User: The target is an NAD(P)H-dependent oxidoreductase from a Bacillota bacterium, with the sequence MKKLVVYYSLGGNTRAVAKRIAQSLRADLMEIRTIKTYPDDYDVLLSLGEKEVKSGYMPQIAPLTFDANTYDTVIIGTPVWWYTYAPAVKKFMSTVRWKGKKVYPFATNGGELGHTPSDFRKALRGAEVSPVLSVRFDNGVLTTEESEIKAWVAAIK

The starting design is this 67-residue minibinder: FLEEYRAIVAEARRRHEDPEDIYDDALASVRRLLETEYADLSEADRAELFKAARRELARRFYGVDFQ

Backbone model:
């Protein structure tokens, strides 16, 4: 069974976790990239991110290197943006037929997953969606236990 | 300022269960604190303190990860 790890990462936390998971699973790895860049100013970014999430905005994304429709098992990585998954991930999920797939989501976050698990279940209707792995970072330092991550990865079939 | 911020967050946590409500309450309280107890600071200095508080509150209560 071939597996795809697909992720969006703004600052790199999610990318680091996605690369590790893909290596452990010997899975294909795909980054979701937005066509336009997000602002460098953190406070502008904070306000813009809130607006995008609350409006349901889906940014344009660059062409994808793999076709997720051809995979039985998909691992989706996202940072938490204002209590849910990132707008770029929302866009990606809208382009795939999820019926019959197994989906393993993980979310990098500063302390709360919020509505991320329920929002994934809604977006991925028809798929078998596993509980979201919470991957917590505090000031750039991973604080989720290594054993929790490893156990979660080992359970992916 | 930091001690007063911490007290604001602790009080908001006592008043609310939902992180979204804690965030709103805490942020409003920080604004009031800056406008009253820190009125002698420049507007620019108050704005920087407010922004720092908002960044931390968004991280803690909305899980924001832009890093």
């Amino acid at each position: 069974m071939k597996k795809l790890v697909v992720y969006y990462s703004l600052g790199g936390n999610t990318r680091a976790v996605a690369k590790r998971i893909a290596q452990s699973l010997r899975a294909d790895l795909m980054e979701i990239r937005t066509i336009k860049t997000y602002p460098d100013d953190y406070d502008v970014l904070l306000s813009l991110g809130e607006k995008e999430v609350k409006s349901g905005y889906m940014p344009q994304i660059a062409p994808l290197t793999f076709d997720a429709n051809t995979y039985d098992t998909v691992i989706i990585g996202t940072p938490v943006w204002w209590y849910t998954y990132a707008p770029a991930v929302k866009k990606f999920m809208s382009t795939v037929r999820w019926k019959g797939k197994k989906v393993y989501p993980f979310a990098t976050n500063g302390g709360e997953l919020g509505h991320t698990p329920s929002d994934f279940r809604k977006a991925l209707r028809g798929a078998e969606v596993s509980p979201v792995l919470s991957v917590r970072f505090d000031n750039g330092v991973l604080t989720t236990e290594e054993s929790e991550i490893k156990a979660w990865v080992a359970a992916i079939k | 300022f930091l001690e007063e911020y911490r007290a604001i967050v602790a009080e908001a946590r006592r008043r609310h269960e939902d992180p979204e409500d804690i965030y709103d309450d805490a942020l409003a309280s920080v604004r009031r604190l800056l406008e009253t107890e820190y009125a002698d600071l420049s507007e620019a200095d108050r704005a920087e303190l407010f922004k720092a508080a908002r960044r931390e509150l968004a991280r803690r209560f909305y899980g924001v990860d832009f890093q």

How does it sit?

Advisor: Mostly through its third helix and tail. The structures and binding changes here are computed from modelled interfaces, not measured. Binder Lys51, Arg54 and Arg55 gather around target Asp43, while binder Arg59 pairs with target Asp138. Binder Tyr23, Ala58, Tyr62 and Val64 surround target Trp82. In the tail, Asp65 hydrogen-bonds to target Asn13 and Thr108, and binder Phe66 nestles among target Leu10, Tyr42, Leu45, Leu46 and Trp81.

User: What happens in a mutant with R54M and V64T?

Advisor: Predicted affinity falls sharply. The complex cannot be placed reliably, so explanations are tentative. Methionine cannot reproduce Arg54's hydrogen bonds to target Asp43 and Ser47, and threonine brings a hydroxyl to Val64's greasy site beside target Leu46 and Trp82.

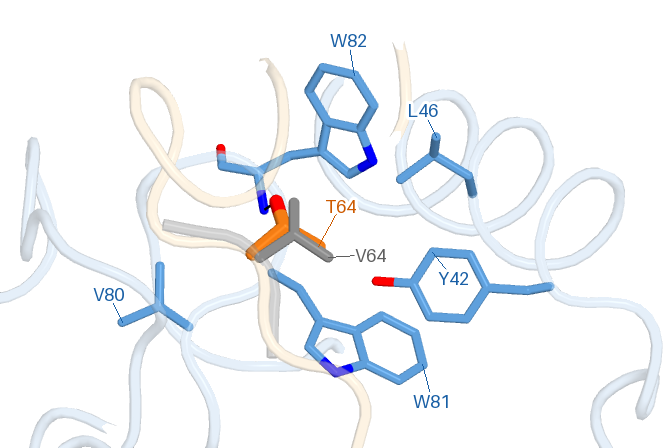
V64T near target Leu46 and Trp82, with the old side chain gray, the new one orange and target residues blue. Dashes in these pictures mark polar contacts in a single prediction; the text follows the consensus of the predictions, so the two can differ.

User: And E20D with F66L?

Advisor: Predicted binding is greatly reduced. The shorter Asp20 loses Glu20's contact with target Tyr83. Leu66 keeps most of Phe66's neighbors but loses target Leu10 and a backbone hydrogen bond to Gly11, suggesting it underfills the pocket.

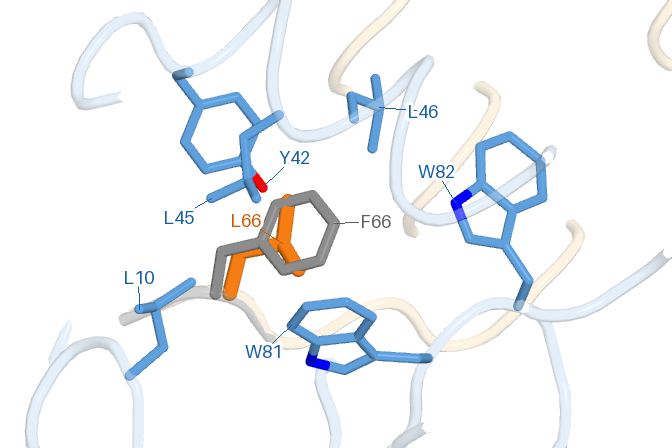
F66L among target Leu10, Tyr42, Leu46 and Trp81.

User: How about R59F and D65L?

Advisor: The pair is predicted to impair binding. Phe59 gives up the salt bridge to target Asp138 and only grazes Gly110. Leu65 cannot make aspartate's side-chain hydrogen bonds to target Asn13 and Thr108. Both put hydrophobic groups where polar ones had partners.

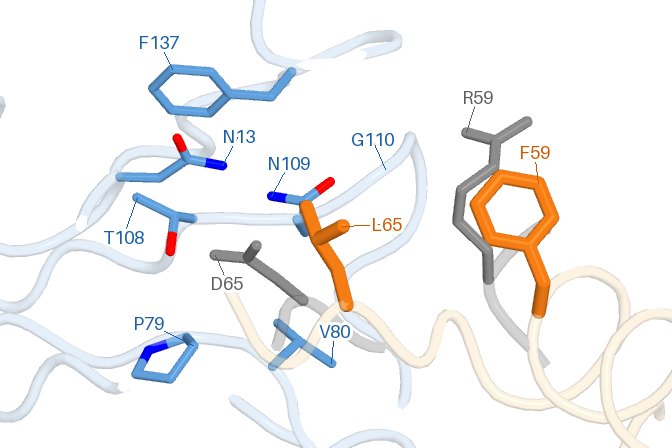
D65L and R59F near target Asn13, Thr108 and Gly110.

User: What do A58N and F66V do?

Advisor: Predicted affinity decreases steeply, and the binder shifts position. Asn58 keeps target Leu46 but loses Trp82. Val66 makes only a glancing contact with target Gly11, apparently too short for the pocket that phenylalanine fills.

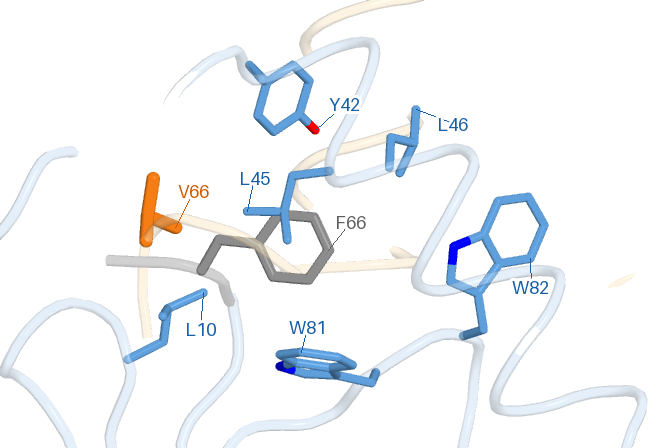
F66V with target Tyr42, Leu45, Leu46 and Trp81.

User: E20D together with Q67M?

Advisor: Predicted binding is reduced. Asp20 again loses target Tyr83. Met67 preserves glutamine's backbone hydrogen bonds to target Asn13 but adds nothing, and neighboring binder Asp65 sits less snugly against that asparagine.

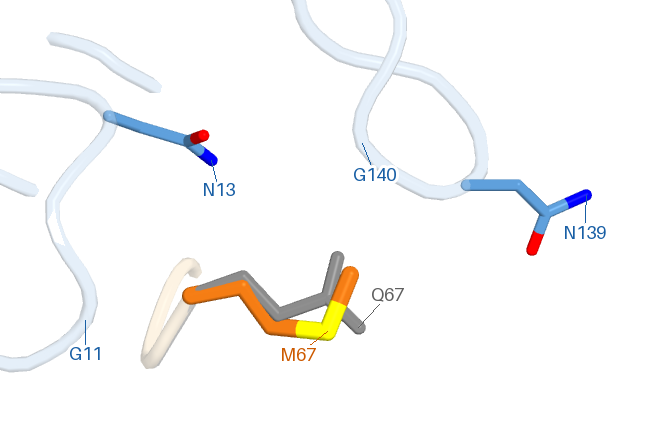
Q67M beside target Gly11 and Asn13.

User: What about E20G and Y62R?

Advisor: Predicted affinity falls. Gly20 trades side-chain contact with target Tyr83 for a backbone hydrogen bond, while Arg62 keeps tyrosine's contacts with target Trp82 and Tyr83. The contacts hardly explain the loss, though glycine may loosen the second helix.

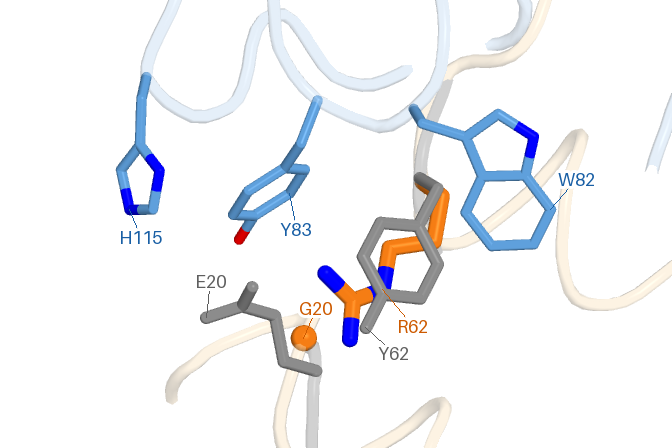
Y62R and E20G near target Trp82, Tyr83 and His115.

User: How does R54H with D65Y fare?

Advisor: Predicted binding is essentially unchanged. His54 stays against target Leu46 and hydrogen-bonds to Glu50 instead of Asp43 and Ser47. Tyr65 loses the hydrogen bond to target Thr108, keeps those to Asn13 and Val80, and reaches Phe137. Gains and losses may cancel, and the starting design remains the best design so far.

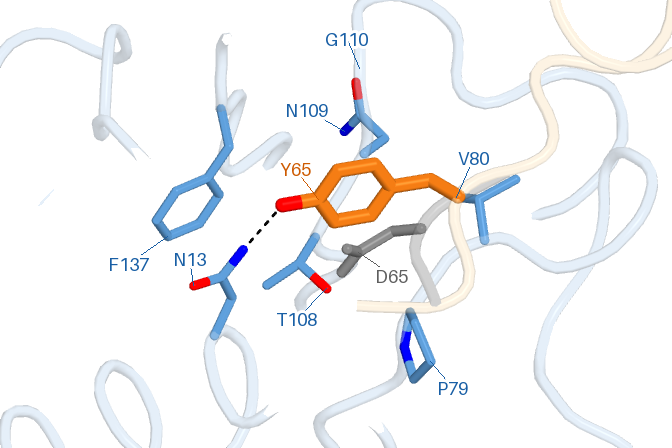
D65Y among target Asn13, Val80, Thr108 and Phe137.

User: And E11A with Q67G?

Advisor: Predicted affinity increases. Binder position 11 has no lasting target contact either way. Where Gln67 bonded only to target Asn13, Gly67 makes backbone hydrogen bonds with Gly11, Gly12 and Asn13. Glycine's flexibility plausibly lets the chain end settle against this loop, although the mutations are not tested separately. Both carry forward in the best design so far.

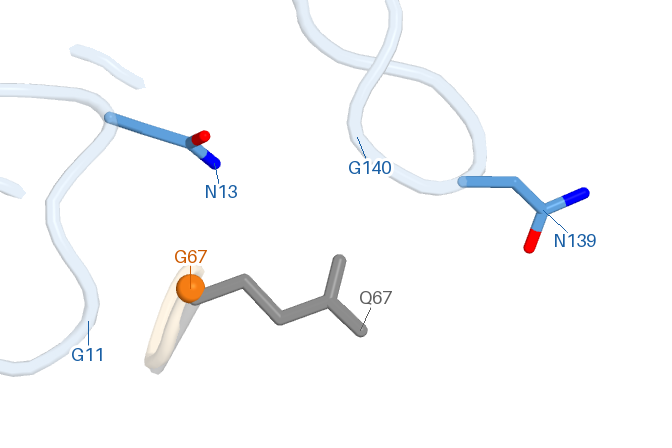
Q67G beside target Gly11 and Asn13.

User: On that background, what do G63R and D65H do?

Advisor: They are predicted to impair binding severely. Arg63 reaches target Glu112, but glycine's backbone-to-backbone bond with Gly110 is gone. His65 keeps target Asn13 while losing Val80 and Thr108. Binder Arg54 and Arg59 also lose hydrogen bonds, so the disturbance seems to spread into the helix.

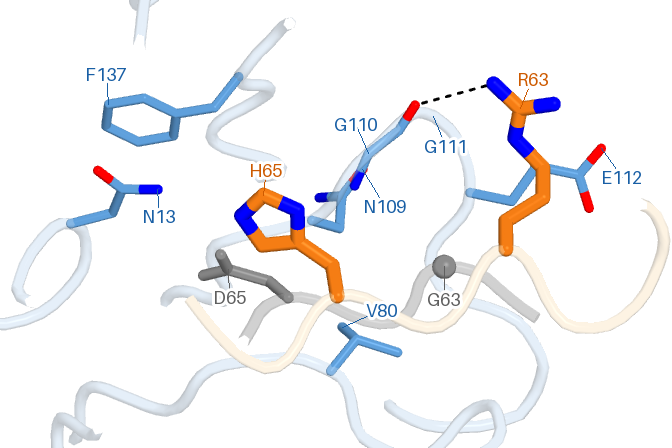
D65H and G63R near target Asn13, Val80, Gly110 and Glu112.

User: What about R54Y and F66N?

Advisor: Predicted affinity drops a long way, and no dependable binding arrangement emerges. Small, polar asparagine is probably a poor match for Phe66's hydrophobic pocket, and tyrosine may not reproduce Arg54's hydrogen bonds.

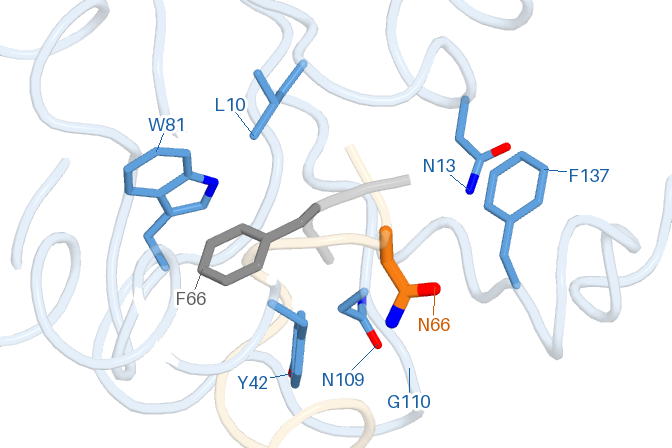
F66N with target Leu10, Tyr42 and Trp81.

User: R59K and D65E both keep their charges. How does that mutant do?

Advisor: Predicted binding is reduced. Lys59 retains the salt bridge to target Asp138 but loses the hydrogen bond to Gly110. The longer Glu65 keeps target Asn13 and Val80 but loses Thr108, and binder Phe66 slips off target Leu10. Geometry seems to matter as well as charge.

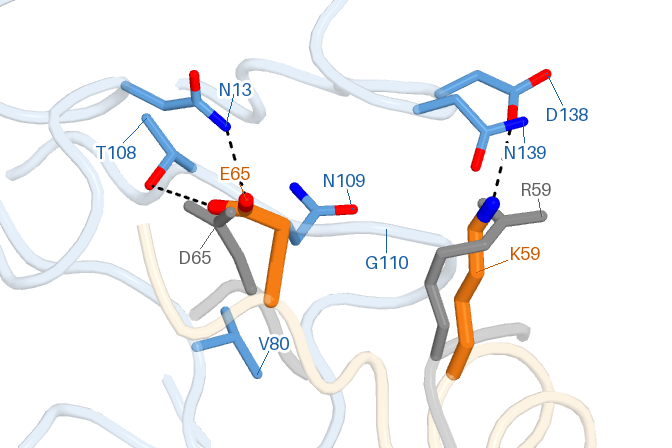
D65E and R59K near target Asn13, Thr108, Gly110 and Asp138.

User: And K51R with Y62A?

Advisor: Predicted affinity rises substantially. Arg51 turns lysine's simple contact with target Asp43 into a salt bridge, a pairing that suits its broad guanidinium group. Ala62 keeps tyrosine's contacts with target Trp82 and Tyr83, including the backbone hydrogen bond, so the ring appears dispensable. Either mutation may contribute, and both join the best design so far.

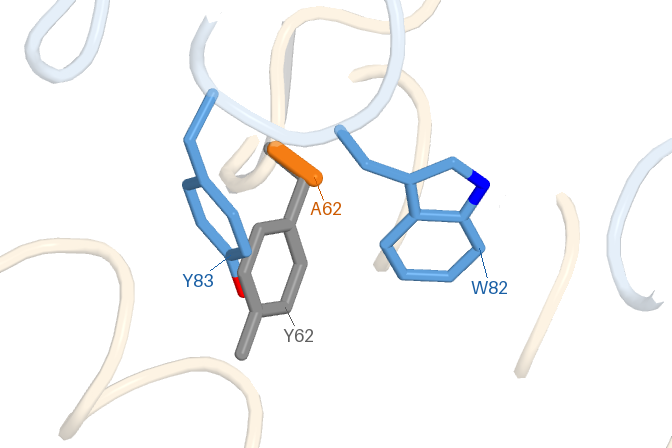
Y62A against target Trp82 and Tyr83.

User: From there, what do R54G and V64M do?

Advisor: Predicted binding is much reduced. Gly54 loses the hydrogen bond to target Ser47, scarcely meets Leu46 and may weaken the helix. Met64 adds target Trp81 to valine's contacts with Leu46 and Trp82, but that does not rescue the pair.

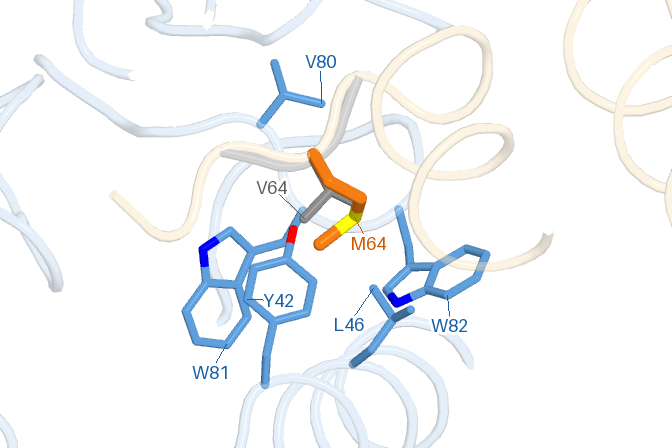
V64M among target Leu46, Trp81 and Trp82.

User: How about R54W and G63F?

Advisor: Predicted affinity decreases markedly. Trp54 lies against target Asp43, Leu46 and Ser47 without arginine's hydrogen bond. Phe63 keeps the bond to target Gly110 and adds contact with Gly111 and Glu112. Binder Arg51 and Arg59 lose close contacts, however, suggesting that the rings displace their neighbors.

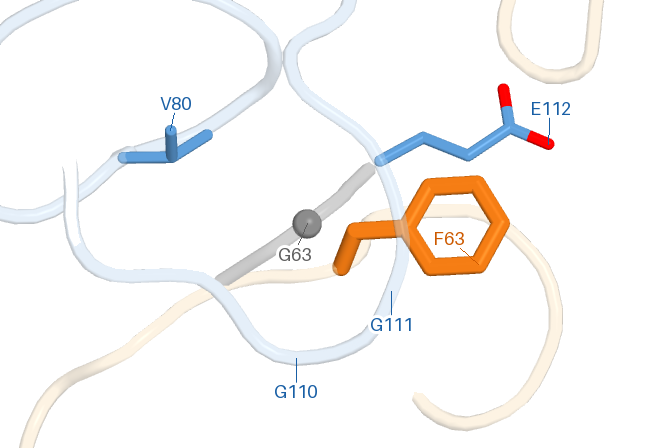
G63F beside target Gly110, Gly111 and Glu112.

User: A62D with G63H?

Advisor: This mutant is predicted to impair binding heavily, and its placement is uncertain. Aspartate would bring a charge against target Trp82 and Tyr83, while histidine may hinder the turn that Gly63 makes out of the helix.

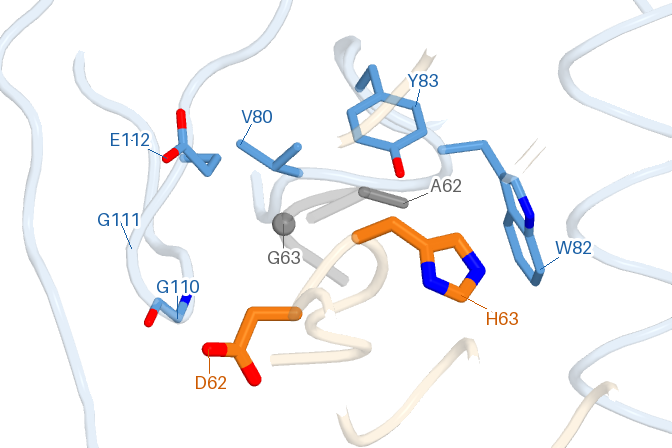
G63H and A62D near target Trp82, Tyr83 and Gly110.

User: What happens with A58S and R59M?

Advisor: Predicted binding stays about level, so neither is kept. Ser58 touches target Trp82 as alanine does. Met59 still rests against target Gly110 without arginine's hydrogen bond, suggesting that this bond is not essential here.

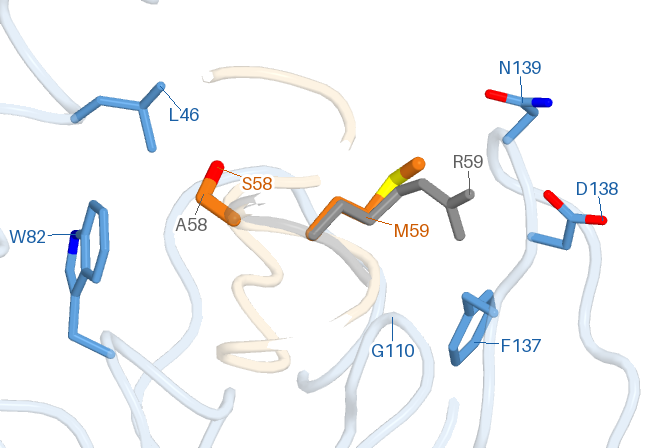
R59M and A58S near target Trp82, Gly110 and Asp138.

User: And F66I with G67N?

Advisor: Predicted affinity decreases. Ile66 occupies much of the pocket but, like leucine, misses target Leu10 and Gly11. Asn67 touches target Tyr42 instead of making glycine's backbone bonds along Gly11 to Asn13. Both appear to loosen the tail's hold on that loop.

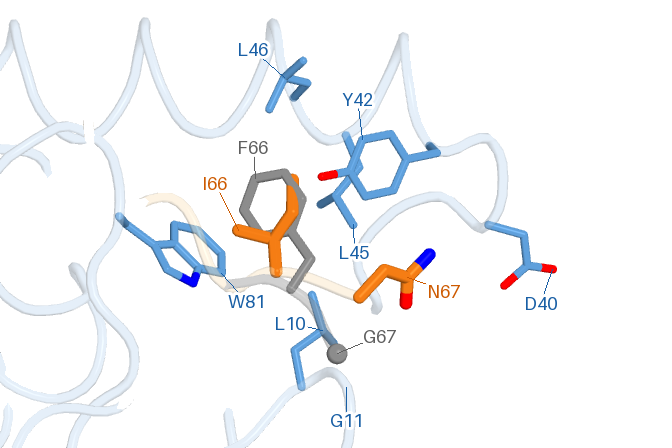
F66I and G67N near target Leu10, Gly11 and Tyr42.

User: What about E20L and V64M?

Advisor: Predicted binding is strongly reduced, with no trustworthy model of the complex. Leucine replaces the glutamate beside target Tyr83, and methionine may be too long for valine's place by target Leu46 and Trp82. Both Met64 mutants do badly, though each carries another mutation.

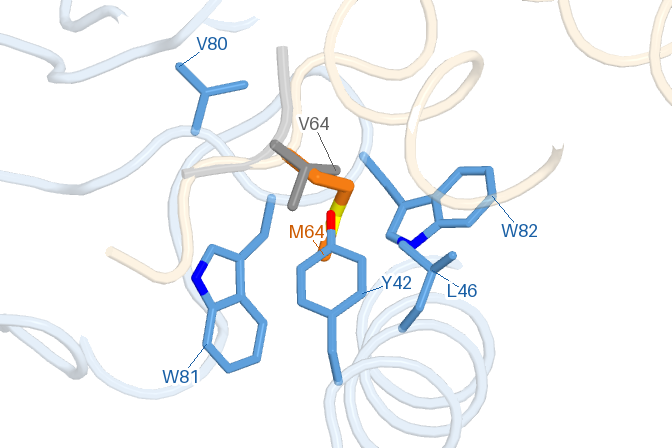
V64M with target Tyr42, Leu46 and Trp82.

User: And Y23I with A62M?

Advisor: Predicted affinity falls. Ile23 loses tyrosine's contact with target Trp82, and binder Glu20 leaves target Tyr83. Met62 makes the same contacts as alanine, so its extra bulk brings no evident benefit.

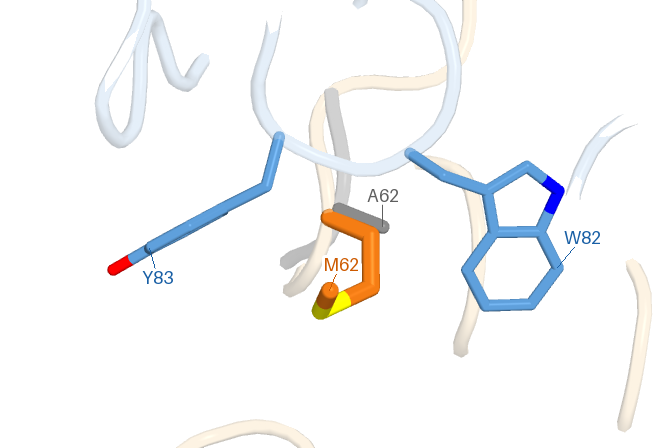
A62M against target Trp82 and Tyr83.

User: Which design comes out best overall?

Advisor: The one carrying E11A, K51R, Y62A and Q67G, whose predicted binding is greatly improved over the start, with a confidently modelled interface: FLEEYRAIVAAARRRHEDPEDIYDDALASVRRLLETEYADLSEADRAELFRAARRELARRFAGVDFG

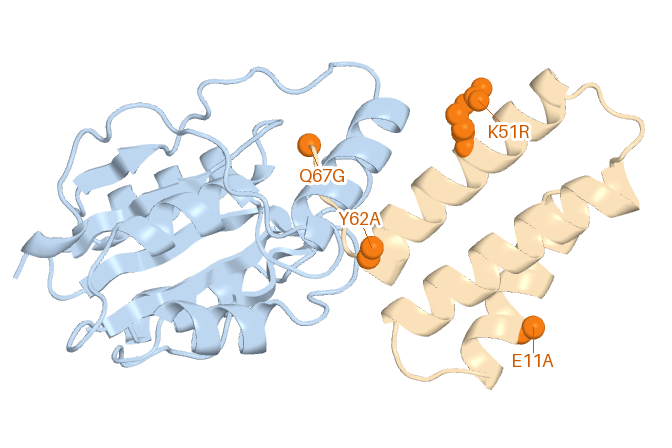
The whole final complex, with the target pale blue, the binder pale orange and side chains that differ from the start as orange spheres.

User: So what does this target want from a binder?

Advisor: Because the mutations come in pairs, individual preferences are inferences. The predictions favor a closely fitted tail: Gly63 against target Gly110, compact hydrophobic Val64 by target Leu46 and Trp82, Phe66 filling the pocket between target Leu10 and Trp81, and Gly67 bonding along target Gly11 to Asn13. At binder position 65 they favor aspartate, hydrogen-bonded to target Asn13 and Thr108, although tyrosine is tolerated alongside His54.

On the third helix, they favor Arg51 and Arg55 pairing with target Asp43, a hydrogen-bonding side chain such as arginine at 54, and small residues at 58 and 62 against target Trp82. Position 59 accepts arginine or, alongside Ser58, methionine. On the second helix, they favor keeping Glu20 and Tyr23 against target Tyr83 and Trp82.

They argue against bulk at binder position 63, a longer or polar side chain at 64, charge at 62, glycine or large hydrophobic groups at 54, and anything smaller than phenylalanine at 66.